Side-chain swaps in a nanobody against a cyanobacterial EVE domain

An aspartate beside a tyrosine, on a short helical stretch, marked the site on this target, an EVE domain-containing protein from Cyanophyceae. Every structure and binding effect described here was predicted by computation, not measured.

Target sequence: MNYWLFQANPNYYRLLDAIKELQEMPWLVTRYAKEIAVGDGVLVWMSGENAGVYAIAEVIEPPQILKEISDLDYWLDPNKFKKNRLHVKIRFIRKLIGQPLRRFELKYDRTLQNLLVIRAPNSTNFKVTPQEWERVYQLKG

Starting nanobody: DVQLQESGGGLVQAGGSLRLSCAASGSISSLKSIGWWRQAPGKEREFVARIRSDGEINLADSVKGRFTISIDSAENTLALQMNRLKPEDTAVYYCFAFDGKDYWGQGTQVTVSS

The two are predicted to dock like this:
Amino acid sequence: MNYWLFQANPNYYRLLDAIKELQEMPWLVTRYAKEIAVGDGVLVWMSGENAGVYAIAEVIEPPQILKEISDLDYWLDPNKFKKNRLHVKIRFIRKLIGQPLRRFELKYDRTLQNLLVIRAPNSTNFKVTPQEWERVYQLKG
Amino acid sequence: DVQLQESGGGLVQAGGSLRLSCAASGSISSLKSIGWWRQAPGKEREFVARIRSDGEINLADSVKGRFTISIDSAENTLALQMNRLKPEDTAVYYCFAFDGKDYWGQGTQVTVSS
């Protein structure tokens, strides 16, 4: 079982509304397509001013090209959706909308301060160590 | 289910204006969003404009400054005012609504001649 972090920019996608209203959603895969598998854990990260982990999810369908998706209304400009690109489907396990793990809190956590999204936030998909995954569950489990 | 019916399409010269209307069978105020998409010949359907239930308006970059989207609550209709039309705006325009499920109109043809 591998662990991932998927990042969305709220200037392009209404992530908090999607987490609140959906049980499952597609997510663009730009890296690690051969490694991401069904059953893998996913930390859902919102970038920007209120950056942090807003949900815990699992991969429920492998990377595949999507022609139609159900979450287009959550895109501020749906024309920015990357058609004919690999996406995975995730299912939310825990929704943390009211109690996210905020970036400013994570910077003081000995384990989570090293998350790749904090150090180098230039990707949509990041690896997460088993220790980082376990730590998130200790804080929000 | 929400039923959507577009009207106001037609032929117009470049630089001209056209106003599209969309009538909804249920109250527009109960929708999460309502808006317009378009499909030009040989192209995929693309987003044009949307009003969300919180009042946020989103426009595609290609129509900003030229198109205005609005709701007439009394008539329960959505409008798209299209100004300074270009041949590139030629397409079938679809009314679209979302309330957790997608609803599409039948489309109305807009043709902009040079």
């Amino acid at each position: 079982m591998n662990y991932w972090l998927f990042q969305a920019n709220p200037n392009y996608y209404r992530l908090l509304d999607a987490i609140k209203e959906l049980q499952e959603m597609p997510w663009l895969v730009t890296r690690y397509a051969k490694e991401i598998a069904v059953g893998d854990g996913v930390l859902v990260w919102m970038s920007g001013e209120n950056a942090g982990v807003y949900a815990i999810a699992e991969v429920i369908e492998p990377p595949q090209i999507l022609k139609e998706i159900s979450d287009l209304d959550y895109w501020l400009d749906p024309n920015k959706f990357k058609k004919n690109r690999l996406h995975v489907k995730i299912r939310f396990i825990r929704k943390l909308i009211g109690q996210p793990l905020r970036r400013f809190e994570l910077k003081y956590d000995r384990t989570l301060q090293n998350l790749l999204v904090i150090r180098a936030p230039n990707s949509t998909n990041f690896k997460v160590t088993p220790q980082e995954w376990e730590r998130v569950y200790q804080l929000k489990g | 289910d929400v039923q959507l019916q577009e009207s106001g399409g037609g032929l117009v010269q470049a630089g001209g204006s056209l106003r599209l209307s969309c009538a909804a069978s249920g109250s527009i105020s109960s929708l999460k969003s309502i808006g317009w998409w378009r499909q030009a010949p040989g192209k995929e359907r693309e987003f044009v404009a949307r009003i969300r239930s919180d009042g946020e308006i989103n426009l595609a970059d290609s129509v900003k400054g030229r198109f205005t989207i609005s709701i007439d609550s009394a008539e329960n209709t959505l409008a798209l005012q299209m100004n300074r039309l270009k041949p590139e705006d030629t397409a079938v325009y679809y009314c679209f609504a979302f309330d957790g499920k997608d609803y599409w109109g039948q489309g109305t043809q807009v043709t902009v001649s040079s």

Numbering ran sequentially along each chain, not by an antibody scheme. At the start, target Asp73 met binder Ser33 in CDR1, Arg50 and Arg52 in CDR2, and Phe98 in CDR3. All swaps were in the binder, each variant being built on the best design so far, the parent.

The p.Ser33Ile and p.Asn58Thr variant was predicted to bind far less avidly than the parent. Ser33 had hydrogen-bonded to target Asp73, which an isoleucine side chain cannot do, and Asn58 in CDR2 had rested against target Leu76. No reliable pose emerged to show which change mattered.

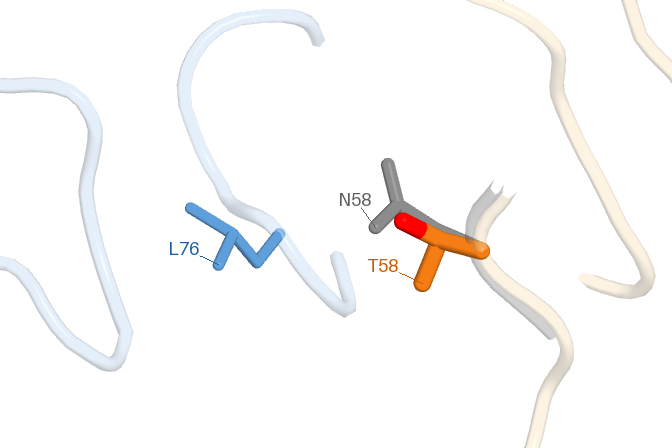
The p.Asn58Thr swap near target Leu76, overlaid on the parent's pose, with the old side chain gray, the new one orange and the target blue. Dashes in these pictures mark polar contacts in a single prediction; the text goes by what most predictions agree on, which may be fewer bonds.

After p.Phe98Tyr and p.Asp102Asn, the binder showed a predicted gain in affinity and became the parent. Tyr98 kept the ring's packing against target Asp73 and Tyr74 and added a hydrogen bond to Tyr74. CDR3 position 102, previously without a steady partner, now hydrogen-bonded to the backbone of target Ile69. Shedding a negative charge near an acidic surface may also have helped.

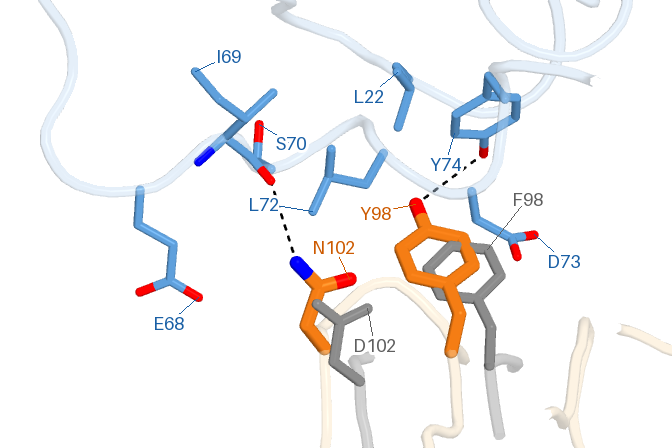
The p.Phe98Tyr and p.Asp102Asn swaps with target Ile69, Asp73 and Tyr74.

The p.Arg50Tyr and p.Asn58Leu variant looked like a large step backward in the model and could not be placed with confidence. Arg50 had formed a salt bridge with target Asp73 and hydrogen bonds to the backbone of Asp73, Trp75 and Leu76, a network that tyrosine probably could not replace. Binder Asn58 had only grazed target Leu76.

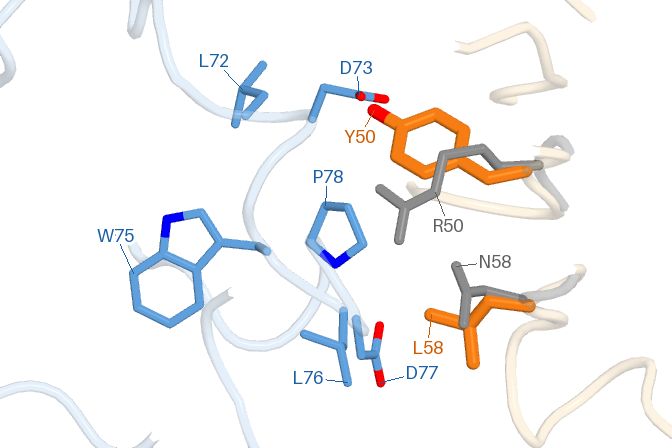
The p.Arg50Tyr and p.Asn58Leu swaps on the parent's pose, near target Asp73, Trp75 and Leu76.

The p.Arg52Trp and p.Glu56Ser variant was expected to bind far more avidly, and both swaps were carried forward. Arg52 had bridged to target Asp17 and Asp73 but sat against the like charge of target Arg14. Trp52 instead lay against Arg14 and target Tyr74, plausibly replacing repulsion with a favorable contact between ring and cation. Ser56 hydrogen-bonded to Arg14 where Glu56 had made a salt bridge. Elsewhere, binder Ser33 lost its hydrogen bond and Arg50 its salt bridge to Asp73, while packing grew along target Leu76 to Pro78.

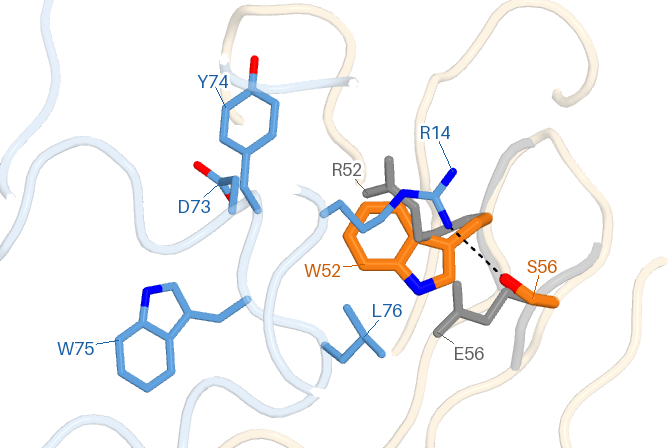
The p.Arg52Trp and p.Glu56Ser swaps near target Arg14 and Tyr74, with the old binder laid onto the new pose.

After p.Tyr98His and p.Asn102Gly, computed affinity fell. His98 hydrogen-bonded to target Asp73 but gave up the tyrosine's contacts with target Tyr74, perhaps because its smaller ring fell short. Asn102 had by then only brushed Asp73, and glycine made no lasting contact.

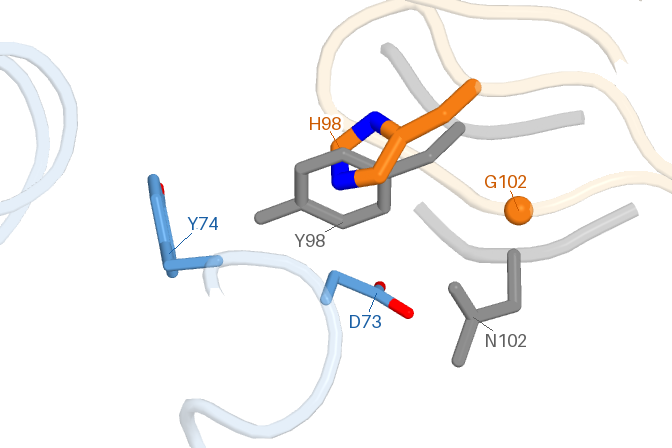
The p.Tyr98His and p.Asn102Gly swaps with target Asp73 and Tyr74.

The p.Asn58Val and p.Tyr98Leu variant was modelled as a step backward. Val58 kept the contact with target Leu76 and added Asp77, but Leu98 touched only target Asp73. Target Tyr74 lost contact with both position 98 and binder Trp52, a likely cost.

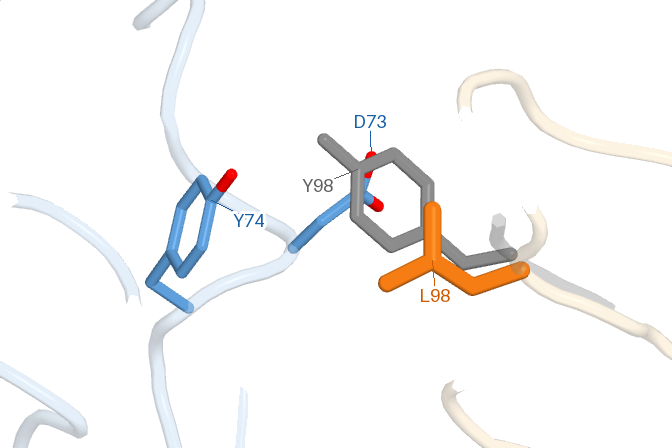
The p.Tyr98Leu swap with target Asp73 and Tyr74.

The p.Asp54Glu and p.Asn58Asp variant was predicted to bind far more weakly, with no dependable pose. Asp54 had formed a salt bridge with target Arg14, and Asn58 had touched target Leu76. The longer acid may have fitted poorly, or the new charge may have been repelled by target Asp77.

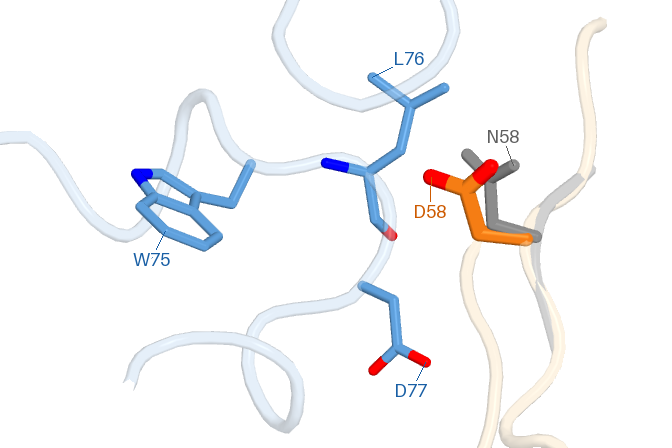
The p.Asn58Asp swap on the parent's pose, near target Leu76 and Asp77.

After p.Arg50Tyr and p.Leu59Ile, the binder showed a large predicted loss in affinity and no trustworthy placement. Leu59 had scarcely reached target Asp77, whereas Arg50 had bonded to the target backbone at Asp73 and Trp75 and leaned on Pro78. Losing the arginine seemed the likelier cause.

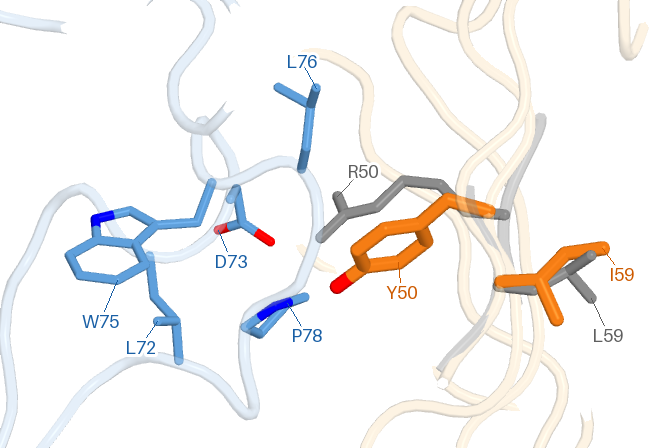
The p.Arg50Tyr and p.Leu59Ile swaps on the parent's pose, near target Asp73, Trp75 and Pro78.

The p.Trp52Tyr and p.Asn58Val variant looked like a major setback in the prediction. Tyr52 still met target Arg14 but no longer Tyr74, and Val58 hardly reached target Leu76. Earlier bonds to target Asp73 returned, while binder Glu44 lost its salt bridge to target Lys83 and packing at Asp77 and Pro78 thinned. Tryptophan's larger ring may have been needed to span Arg14 and Tyr74.

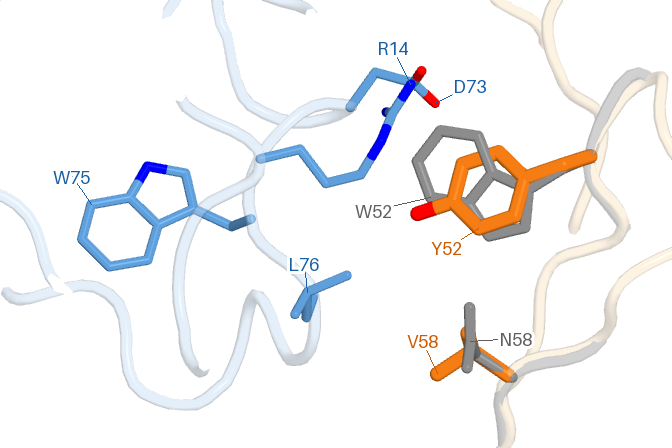
The p.Trp52Tyr and p.Asn58Val swaps near target Arg14 and Leu76, with the old binder laid onto the new pose.

The p.Arg50Leu and p.Asp54Leu variant was expected to bind far less avidly, and its pose was uncertain. Leucine could supply neither the hydrogen bonds from Arg50 to the target backbone nor the charge that paired Asp54 with target Arg14.

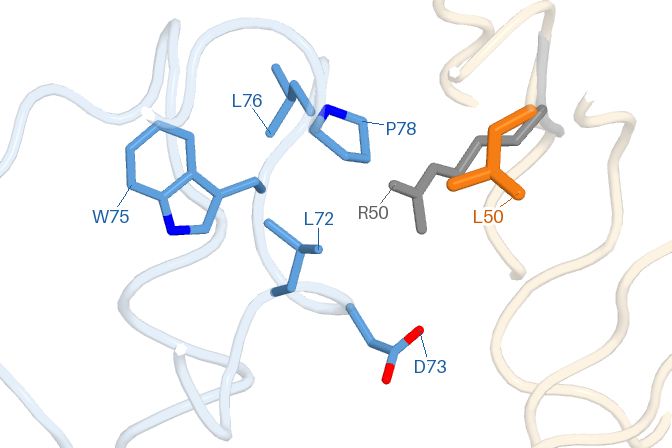
The p.Arg50Leu swap on the parent's pose, near target Asp73, Trp75 and Pro78.

After p.Arg50Lys and p.Asn102Arg, predicted affinity rose, and this variant became the parent. Lys50 kept the backbone bond to target Trp75 and lay against Leu76, giving up the arginine's contacts with Asp73 and Pro78. Where Asn102 had only skimmed target Asp73, Arg102 packed against it, formed a salt bridge with it and hydrogen-bonded to the backbone of target Ser70. Restoring a charged partner to Asp73 plausibly helped, though neither swap was tried alone.

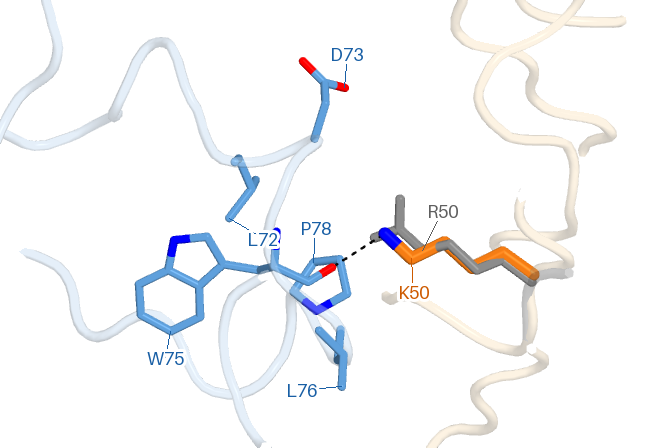
The p.Arg50Lys swap with target Asp73, Trp75 and Leu76.

The p.Trp52Met and p.Tyr98Asn variant came out as a computed step backward. Met52 still touched target Arg14 and Asn98 hydrogen-bonded to target Asp73, but neither reached Tyr74 as the rings had. Binder Lys32 also lost its salt bridge to target Asp17. New bonds from binder Ser33 and Lys50 to Asp73 apparently did not compensate.

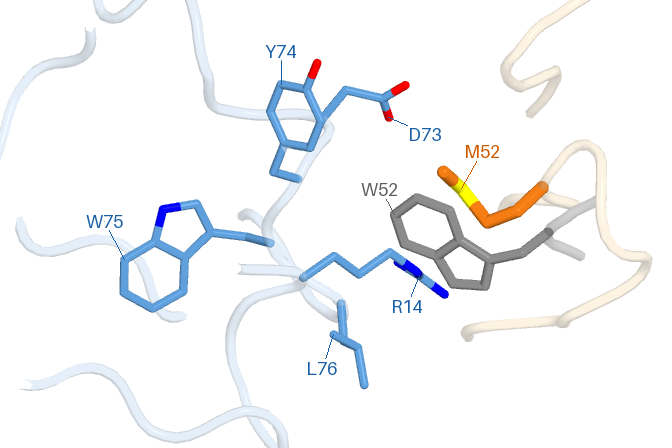
The p.Trp52Met swap with target Arg14 and Tyr74.

The p.Asn58Glu and p.Phe96Pro variant was predicted to bind less avidly. Glu58 kept the contact with target Leu76, and Pro96 lost only a glancing one with target Asp73, so the local contacts explained little. Proline may have disturbed the base of CDR3, and binder Lys32 again let go of target Asp17.

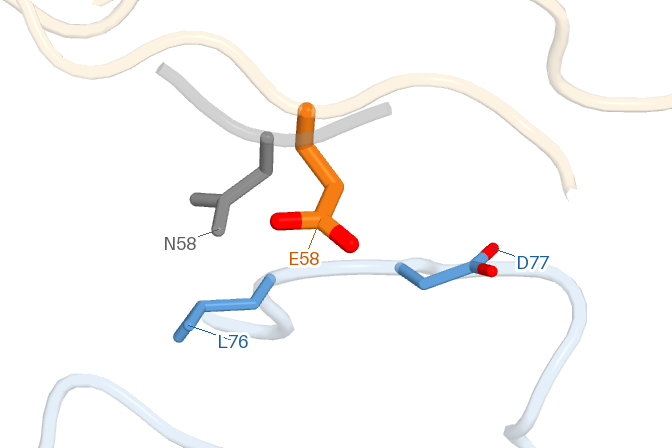
The p.Asn58Glu swap with target Leu76 and Asp77.

After p.Lys50Asp and p.Tyr98Gly, modelled affinity dropped steeply, leaving no credible pose. Aspartate could not donate lysine's hydrogen bond to the backbone of target Trp75 and brought negative charge toward an acidic patch. Glycine removed the ring that had covered target Asp73 and Tyr74.

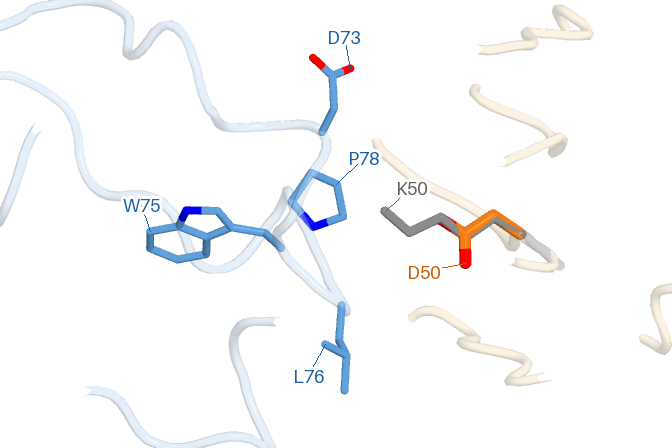
The p.Lys50Asp swap on the parent's pose, near target Asp73, Trp75 and Leu76.

The p.Asn58Arg and p.Arg102Lys variant looked like a step backward in the model. Arg58 still rested on target Leu76. Lys102 kept the salt bridge to target Asp73 but lost the packing there and the bond to target Ser70, suggesting that arginine offered more than charge. Binder Lys32 also parted from target Asp17.

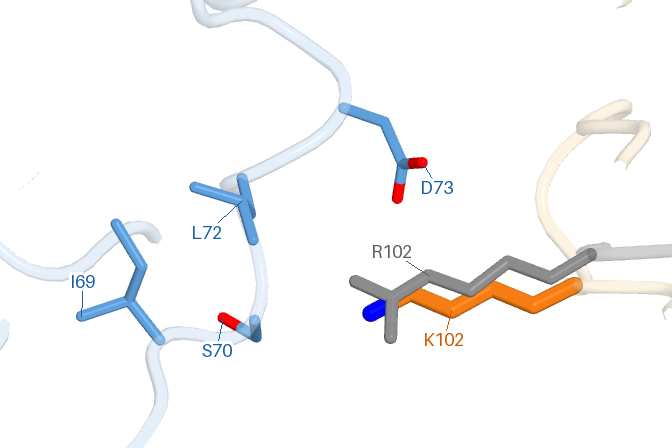
The p.Arg102Lys swap with target Ser70 and Asp73.

The best design carried p.Arg50Lys, p.Arg52Trp, p.Glu56Ser, p.Phe98Tyr and p.Asp102Arg. It had a confidently modelled interface and was predicted to bind far better than the start.

Final nanobody: DVQLQESGGGLVQAGGSLRLSCAASGSISSLKSIGWWRQAPGKEREFVAKIWSDGSINLADSVKGRFTISIDSAENTLALQMNRLKPEDTAVYYCFAYDGKRYWGQGTQVTVSS

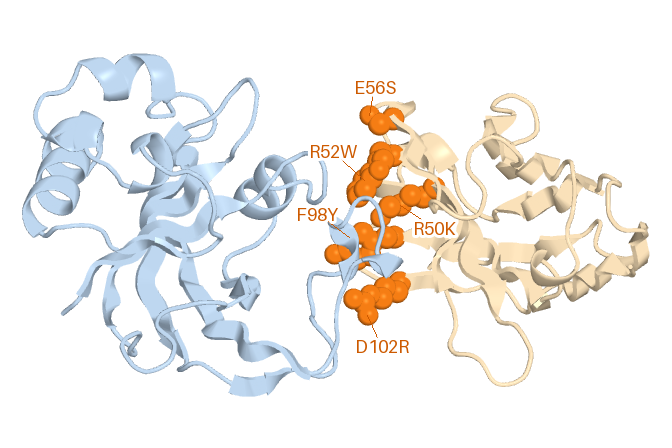
The final complex, with the target pale blue, the binder pale orange and side chains that differ from the start as orange spheres.

The predictions favored a binder with tryptophan at 52 spanning target Arg14 and Tyr74, tyrosine at 98 covering target Asp73 and Tyr74, and arginine at 102 pairing with Asp73. They also favored a long, positive hydrogen-bond donor at 50, facing the backbone of target Trp75. Around these, binder Lys32 paired with target Asp17 and Glu21, binder Asp54 with Arg14, and binder Glu44 with Lys83, while framework Trp37 and Phe47 covered target Pro78. Variants fared worse when they put a neutral or acidic residue at 50, shrank the rings at 52 or 98, or replaced Asn58. Because swaps always came in pairs, each single-position preference remained an inference.